# Minibinder variants against a paired amphipathic helix

The target is a paired amphipathic helix from Schizophyllaceae.

Target sequence: MDQRAAHTSRDESTSSRGPPPTPPLGTDLDVSDALSYLDTVKACFRDRPEVYREFLDAMKDLKNQSIDIRQCVDRVVELFRGYPDLIVGFNVFLPRGSILDPNTFAVVRLPGS

Starting binder: QEEEESEEERAEEEEVAEEFMRILRRGGSPIDIFAEIVDLLETRGISKRIILRGWRRAKAALA

This is the structural model for those sequences.
Amino acid sequence: MDQRAAHTSRDESTSSRGPPPTPPLGTDLDVSDALSYLDTVKACFRDRPEVYREFLDAMKDLKNQSIDIRQCVDRVVELFRGYPDLIVGFNVFLPRGSILDPNTFAVVRLPGS
Amino acid sequence: QEEEESEEERAEEEEVAEEFMRILRRGGSPIDIFAEIVDLLETRGISKRIILRGWRRAKAALA
Repeated sequence: MDQRAAHTSRDESTSSRGPPPTPPLGTDLDVSDALSYLDTVKACFRDRPEVYREFLDAMKDLKNQSIDIRQCVDRVVELFRGYPDLIVGFNVFLPRGSILDPNTFAVVRLPGS
Repeated sequence: QEEEESEEERAEEEEVAEEFMRILRRGGSPIDIFAEIVDLLETRGISKRIILRGWRRAKAALA
């Protein structure tokens, strides 16, 4: 009786590298990934909590429609100057087809037109 | 009575699901969802667990 479930033993934990940023796929956003990213941002600015608060304010202004997505992205890129990994991670939330260049901090494209 | 779940957690989960459904119905993008998560967690003080449950509820309701 040798029924060992070896068929799915290397789905997730055996990736050869840490996961690259996944391209956004419509409604494929994982809220647990979003919560983890927020924790990462907070940790990066633990010694400068005013920067974290400004990031939260940008999200609040976007939610309230006080700014549009381009304005929100411009604020976030400025806040994350010197933190290219955070800028790359933020791409996950941008509309499909948008990409931030971590070196130039420019939005390549905004979809939804 | 001793088996009742928290009334507050149930109400929070329903409110979270309603907020996410509003965004999804208008064709909101992932950043709109992210902005809502930030508000729920940092402004409203709703736990990560309840936020995740509300999201799953919203997605199930729109499937």

All structures, and whether each change helps or hurts binding, come from computation and have not been checked experimentally.

## Helix 2 and its neighbours

Pro30Asp, Ile31Leu and Asp39Phe, all in binder helix 2, leave predicted binding about the same. Leu31 trades target Ile69 for Cys72 but keeps the backbone hydrogen bond to target Phe93. Phe39 touches target Lys63 without the former salt bridge, suggesting that this charge pair is dispensable.

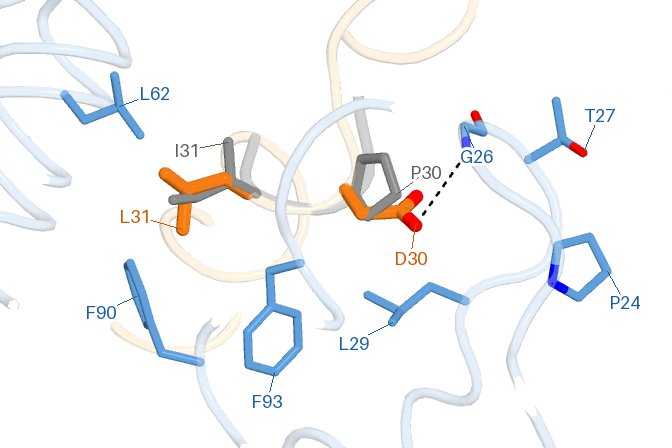
Ile31Leu and Pro30Asp near target Leu29, Leu62 and Phe93, with old side chains gray, new ones orange and target residues blue. Here and below, any dashes link polar atoms that lie close in one sampled model; the text counts only contacts that most of the models share.

Glu36Asp with Val38Ala is also predicted to be neutral. The shorter acid still pairs with target Lys63, while Ala38 loses target Leu56 but retains Leu38 and Met59.

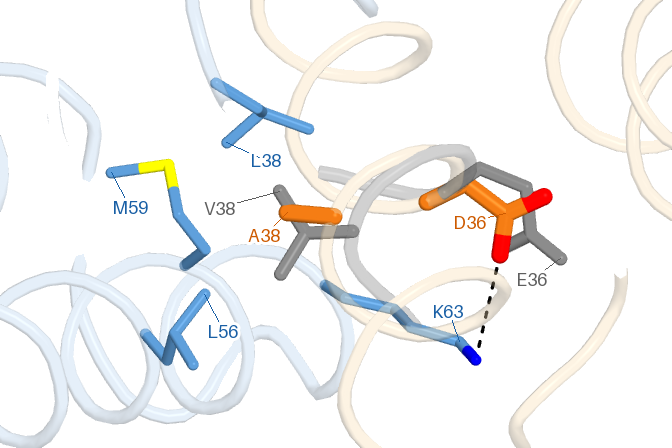
Val38Ala and Glu36Asp with target Leu38, Leu56, Met59 and Lys63.

Glu42Ser, with Lys48Arg and Trp55Met in helix 3, barely moves computed binding. Ser42 hydrogen-bonds to target Lys60 instead of Tyr52. Arg48 preserves the salt bridge to target Asp39, and Met55 still rests on target Val31.

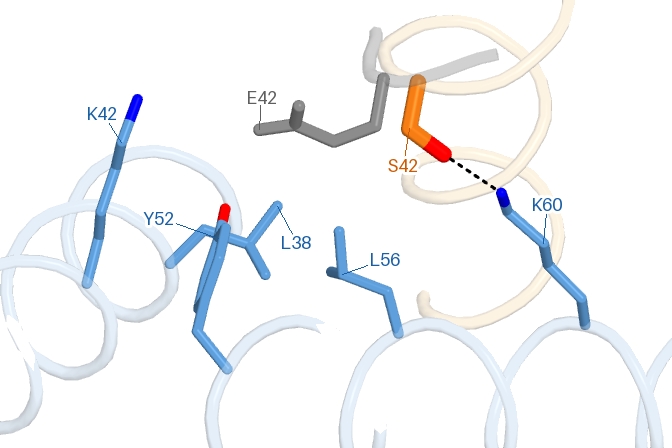
Glu42Ser with target Tyr52, Leu56 and Lys60.

Pro30Phe with Ala35Asp is expected to make little difference. Asp35 leaves target Met59 and forms a salt bridge with Lys60, while binder Ile31 loses its hydrogen bond to target Phe93, so gains and losses may cancel. The starting binder remains the best design so far.

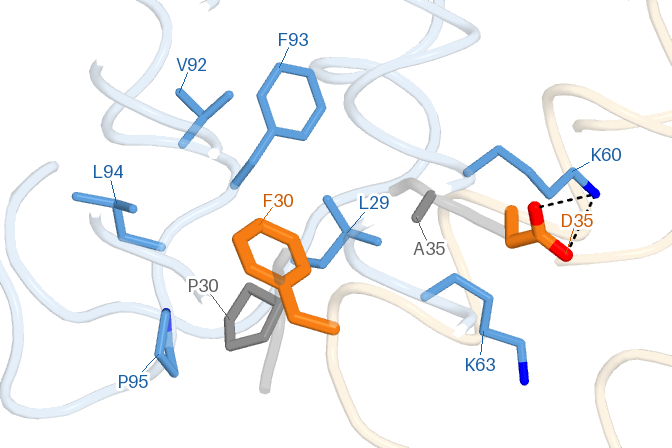
Pro30Phe and Ala35Asp with target Leu29, Lys60, Lys63 and Phe93.

## The hydrophobic face

Glu5Leu, Ile31Leu and Ile37Leu are predicted to improve binding, and this variant becomes the best design so far. Leu31 contacts target Met59 and Cys72 in place of Ile69, Leu37 keeps target Val31 and Leu35, and Leu5, in a loop, makes no lasting contact. Leucine may suit the helix and this nonpolar surface better, but Ile31Leu also appeared in a neutral variant, so no single mutation can be credited.

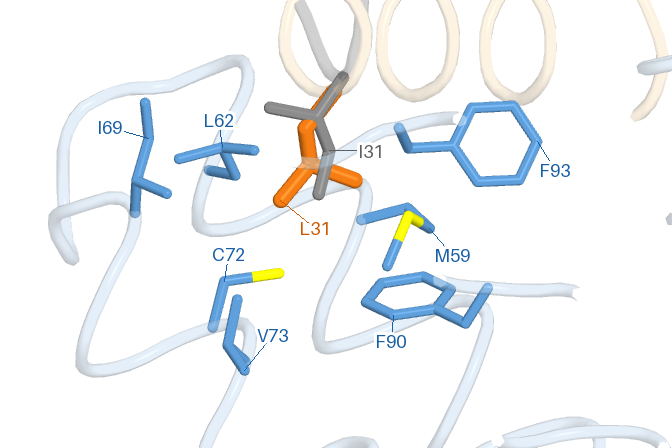
Ile31Leu among target Met59, Leu62, Ile69, Cys72, Phe90 and Phe93.

Arg26Gln, Phe34His and Leu37Met bring a large predicted loss. Binder Phe34 lay against target Ala34, Leu38, Phe55, Met59 and Phe93, whereas the smaller, polar histidine keeps only Ala34 and Phe93. This seems the likeliest cause, since Met37 extends its contacts and Arg26, in helix 1, only grazed the target.

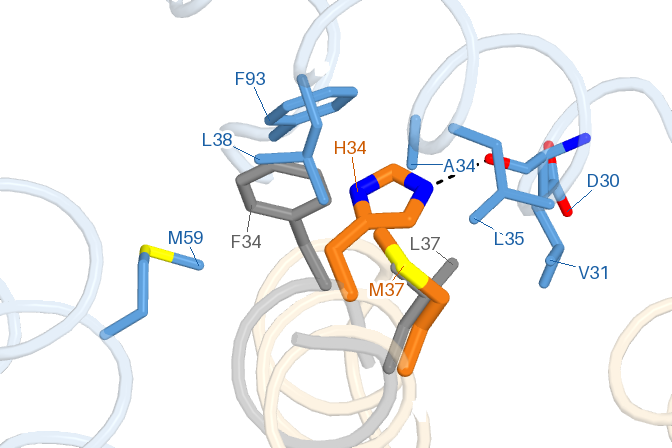
Phe34His and Leu37Met with target Val31, Ala34, Leu35, Leu38, Met59 and Phe93.

Glu7Gly with Pro30Asp has no clear predicted effect and is not kept. Binder position 7 has no steady contact before or after, and Asp30 gives up target Gly26 while staying on Leu29 and Phe93.

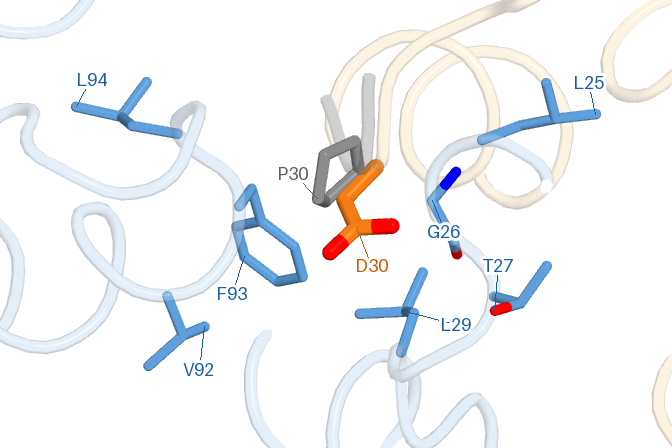
Pro30Asp with target Gly26, Leu29 and Phe93.

With Leu37Glu and Leu52Gln, computed binding goes down. Both leucines covered target Val31 and Leu35. Glu37 hardly reaches them, and Gln52, in helix 3, leaves Leu35 and hydrogen-bonds to target Asp30. The new bond apparently cannot replace the hydrophobic packing.

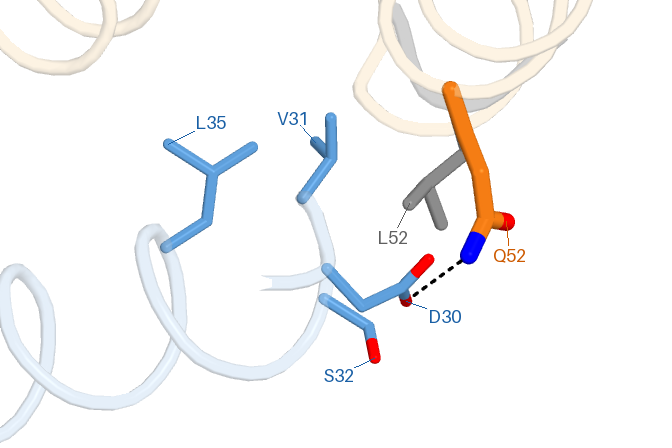
Leu52Gln with target Asp30, Val31, Ser32 and Leu35.

Asp32Val with Ala35Phe is expected to reduce affinity sharply. Val32 loses a marginal contact, while Phe35 adds target Lys63 to the alanine's Met59 and Leu62. Binder Leu24 and Pro30 come away from target Gly26, so the bulky ring may disturb the fit, although the contacts do not establish this.

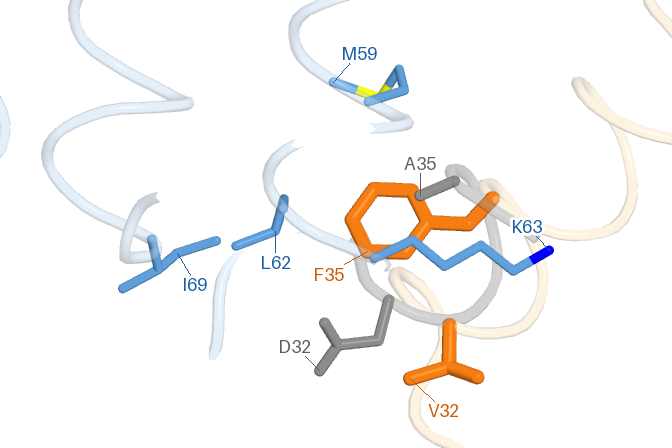
Ala35Phe and Asp32Val with target Met59, Leu62, Lys63 and Ile69.

For Phe34Met, Glu42Leu and Lys59Leu, the predicted effect is negative. Met34 preserves most of the ring's contacts but misses target Phe55. Leu42 cannot hydrogen-bond to target Tyr52, nor Leu59 to the backbone of target Thr27. Any of these losses could contribute.

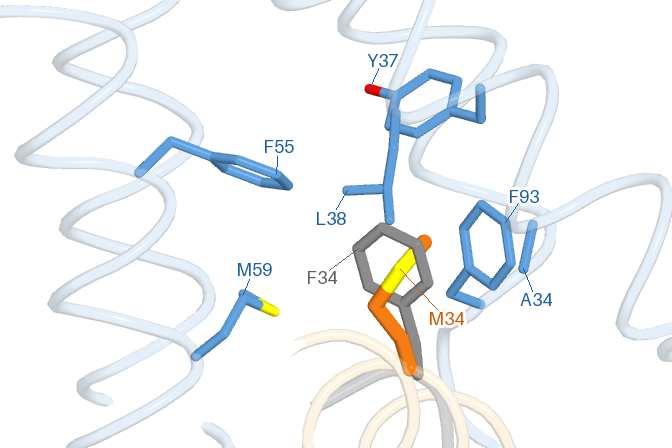
Phe34Met with target Ala34, Leu38, Phe55, Met59 and Phe93.

Leu37Phe with Asp39Met is predicted to impair binding. Phe37 trades target Val31 for Ala34, and Met39 spreads from target Lys63 onto Leu56, Met59 and Lys60. Binder Leu24 and Pro30 again leave target Gly26, suggesting that added bulk can cost contacts elsewhere.

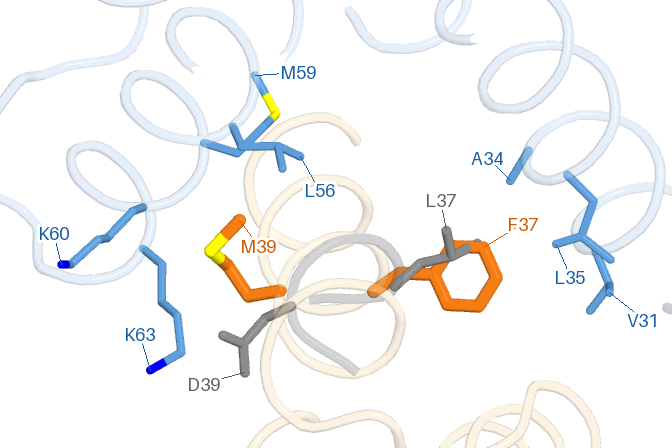
Leu37Phe and Asp39Met with target Val31, Ala34, Leu35, Met59 and Lys63.

## Helix 3 and the surface around target Leu35

Leu41Arg with Leu52Ile gives a predicted gain and becomes the best design so far. Leu41 only brushed target Leu35 and Leu38, whereas arginine lies against both, probably through the nonpolar part of its long side chain. Ile52 releases target Val31 but keeps Ser32 and Leu35. Binder Ile51 now reaches target Leu35, and binder Trp55 hydrogen-bonds to the backbone of target Leu29, so helix 3 may be seated better.

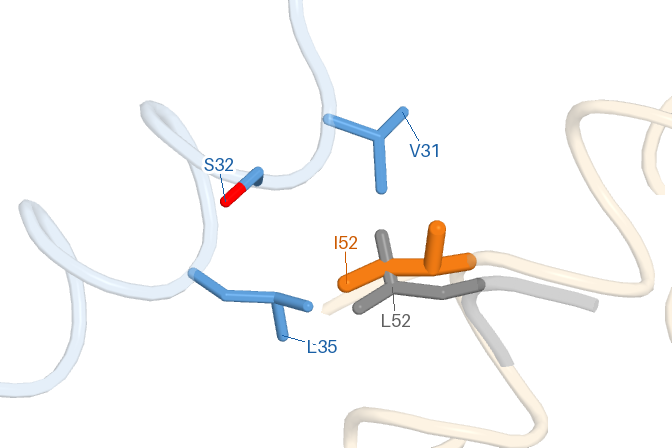
Leu52Ile with target Val31, Ser32 and Leu35.

## The start and middle of helix 2

Pro30Val, Ala35Phe and Ile51Met lower computed binding steeply. The binder shifts on the target: Val30 leaves target Phe93, Phe35 trades target Leu62 for Lys60 and Lys63, and binder Leu31 loses target Cys72 and Phe90. Met51 stays on target Leu35. Ala35Phe has now accompanied a large loss twice, which suggests limited room there.

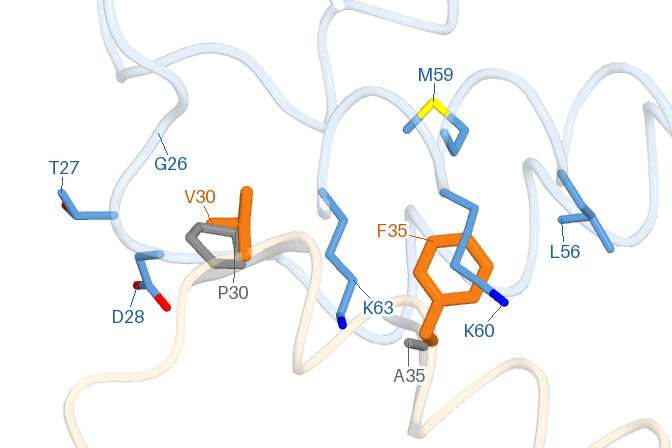
Pro30Val and Ala35Phe with target Gly26, Thr27, Met59 and Lys63, the old binder superimposed on the new pose.

Pro30Leu, Glu36Trp and Ile52Asn are predicted to impair binding severely. Leu30 trades target Pro24 for Gly26, Trp36 forfeits the salt bridge to target Lys63, and Asn52 hydrogen-bonds to target Ser32 but abandons Leu35. Position 30 tolerated other substitutions, so the lost charge pair and hydrophobic cover are likelier causes.

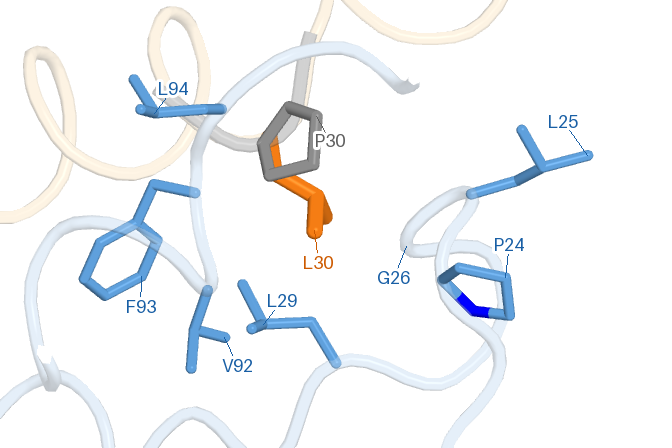
Pro30Leu with target Pro24, Leu25, Gly26 and Phe93.

Phe34Val, Glu36Gln and Val38Ile produce a large predicted loss. Valine is too short to reach target Ala34, Tyr37 and Phe55, and neutral Gln36 cannot form the salt bridge to target Lys63. Ile38 picks up target Phe55, apparently without compensating.

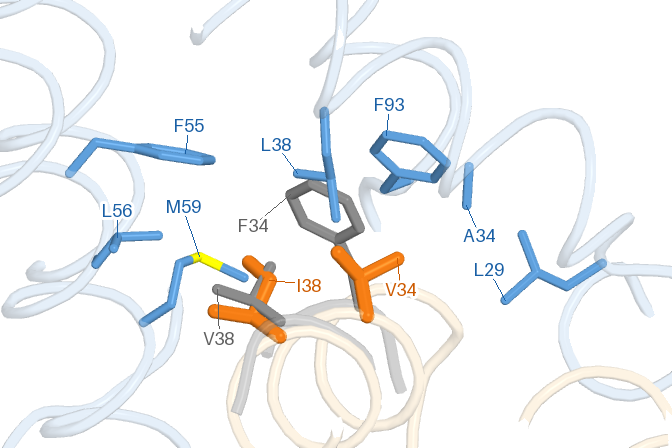
Phe34Val and Val38Ile with target Ala34, Leu38, Phe55, Met59 and Phe93.

Asp32Glu, Phe34Gln and Lys59Phe are expected to reduce affinity greatly. Gln34 hydrogen-bonds to the backbone of target Ala34 but loses Tyr37, Phe55 and Met59, probably leaving that hydrophobic pocket poorly filled. Phe59 drops the hydrogen bond to target Thr27, while Glu32 settles against target Leu62.

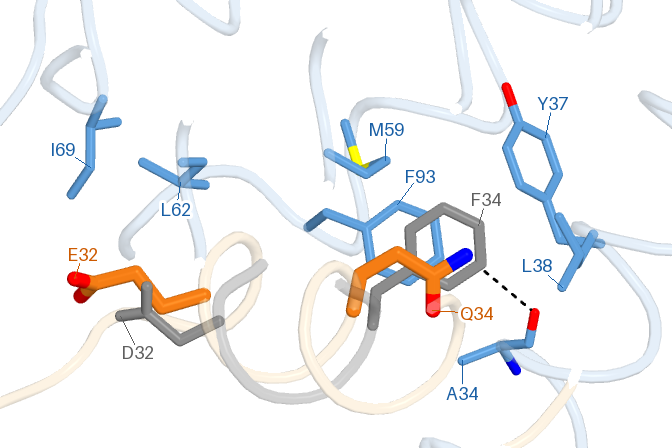
Phe34Gln and Asp32Glu with target Ala34, Tyr37, Met59, Leu62 and Phe93.

## What the predictions favor

The best design overall carries Glu5Leu, Ile31Leu, Ile37Leu, Leu41Arg and Leu52Ile. It is predicted to bind far better than the starting binder, with a confidently modelled interface.

Final binder: QEEELSEEERAEEEEVAEEFMRILRRGGSPLDIFAELVDLRETRGISKRIIIRGWRRAKAALA

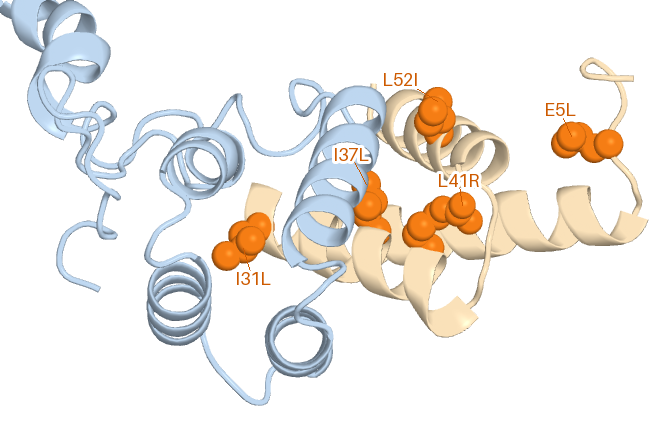
The final complex, with the target pale blue, the binder pale orange and the side chains that differ from the start as orange spheres.

The predictions favor a hydrophobic face on binder helix 2, centred on Phe34 against target Tyr37, Phe55, Met59 and Phe93. Beside it, binder Leu31 packs against target Leu62, Cys72 and Phe90 and hydrogen-bonds to the backbone of Phe93. Target Val31 and Leu35 call for aliphatic cover, supplied by binder Leu37 and Ile52 and supported by the long side chain of Arg41.

At the edges, the favored designs keep an acid at binder position 36 for target Lys63, and Lys59 for the backbone of target Thr27. Binder positions 30, 38, 39, 42, 48 and 55 each accepted some substitution with little predicted change.

Because mutations were made in groups, the cautions are inferences. The predictions argue against replacing binder Phe34, especially with a small or polar residue, against a bulky ring at binder position 35 or 37, and against polar side chains at 37 or 52, even when they offer a new hydrogen bond.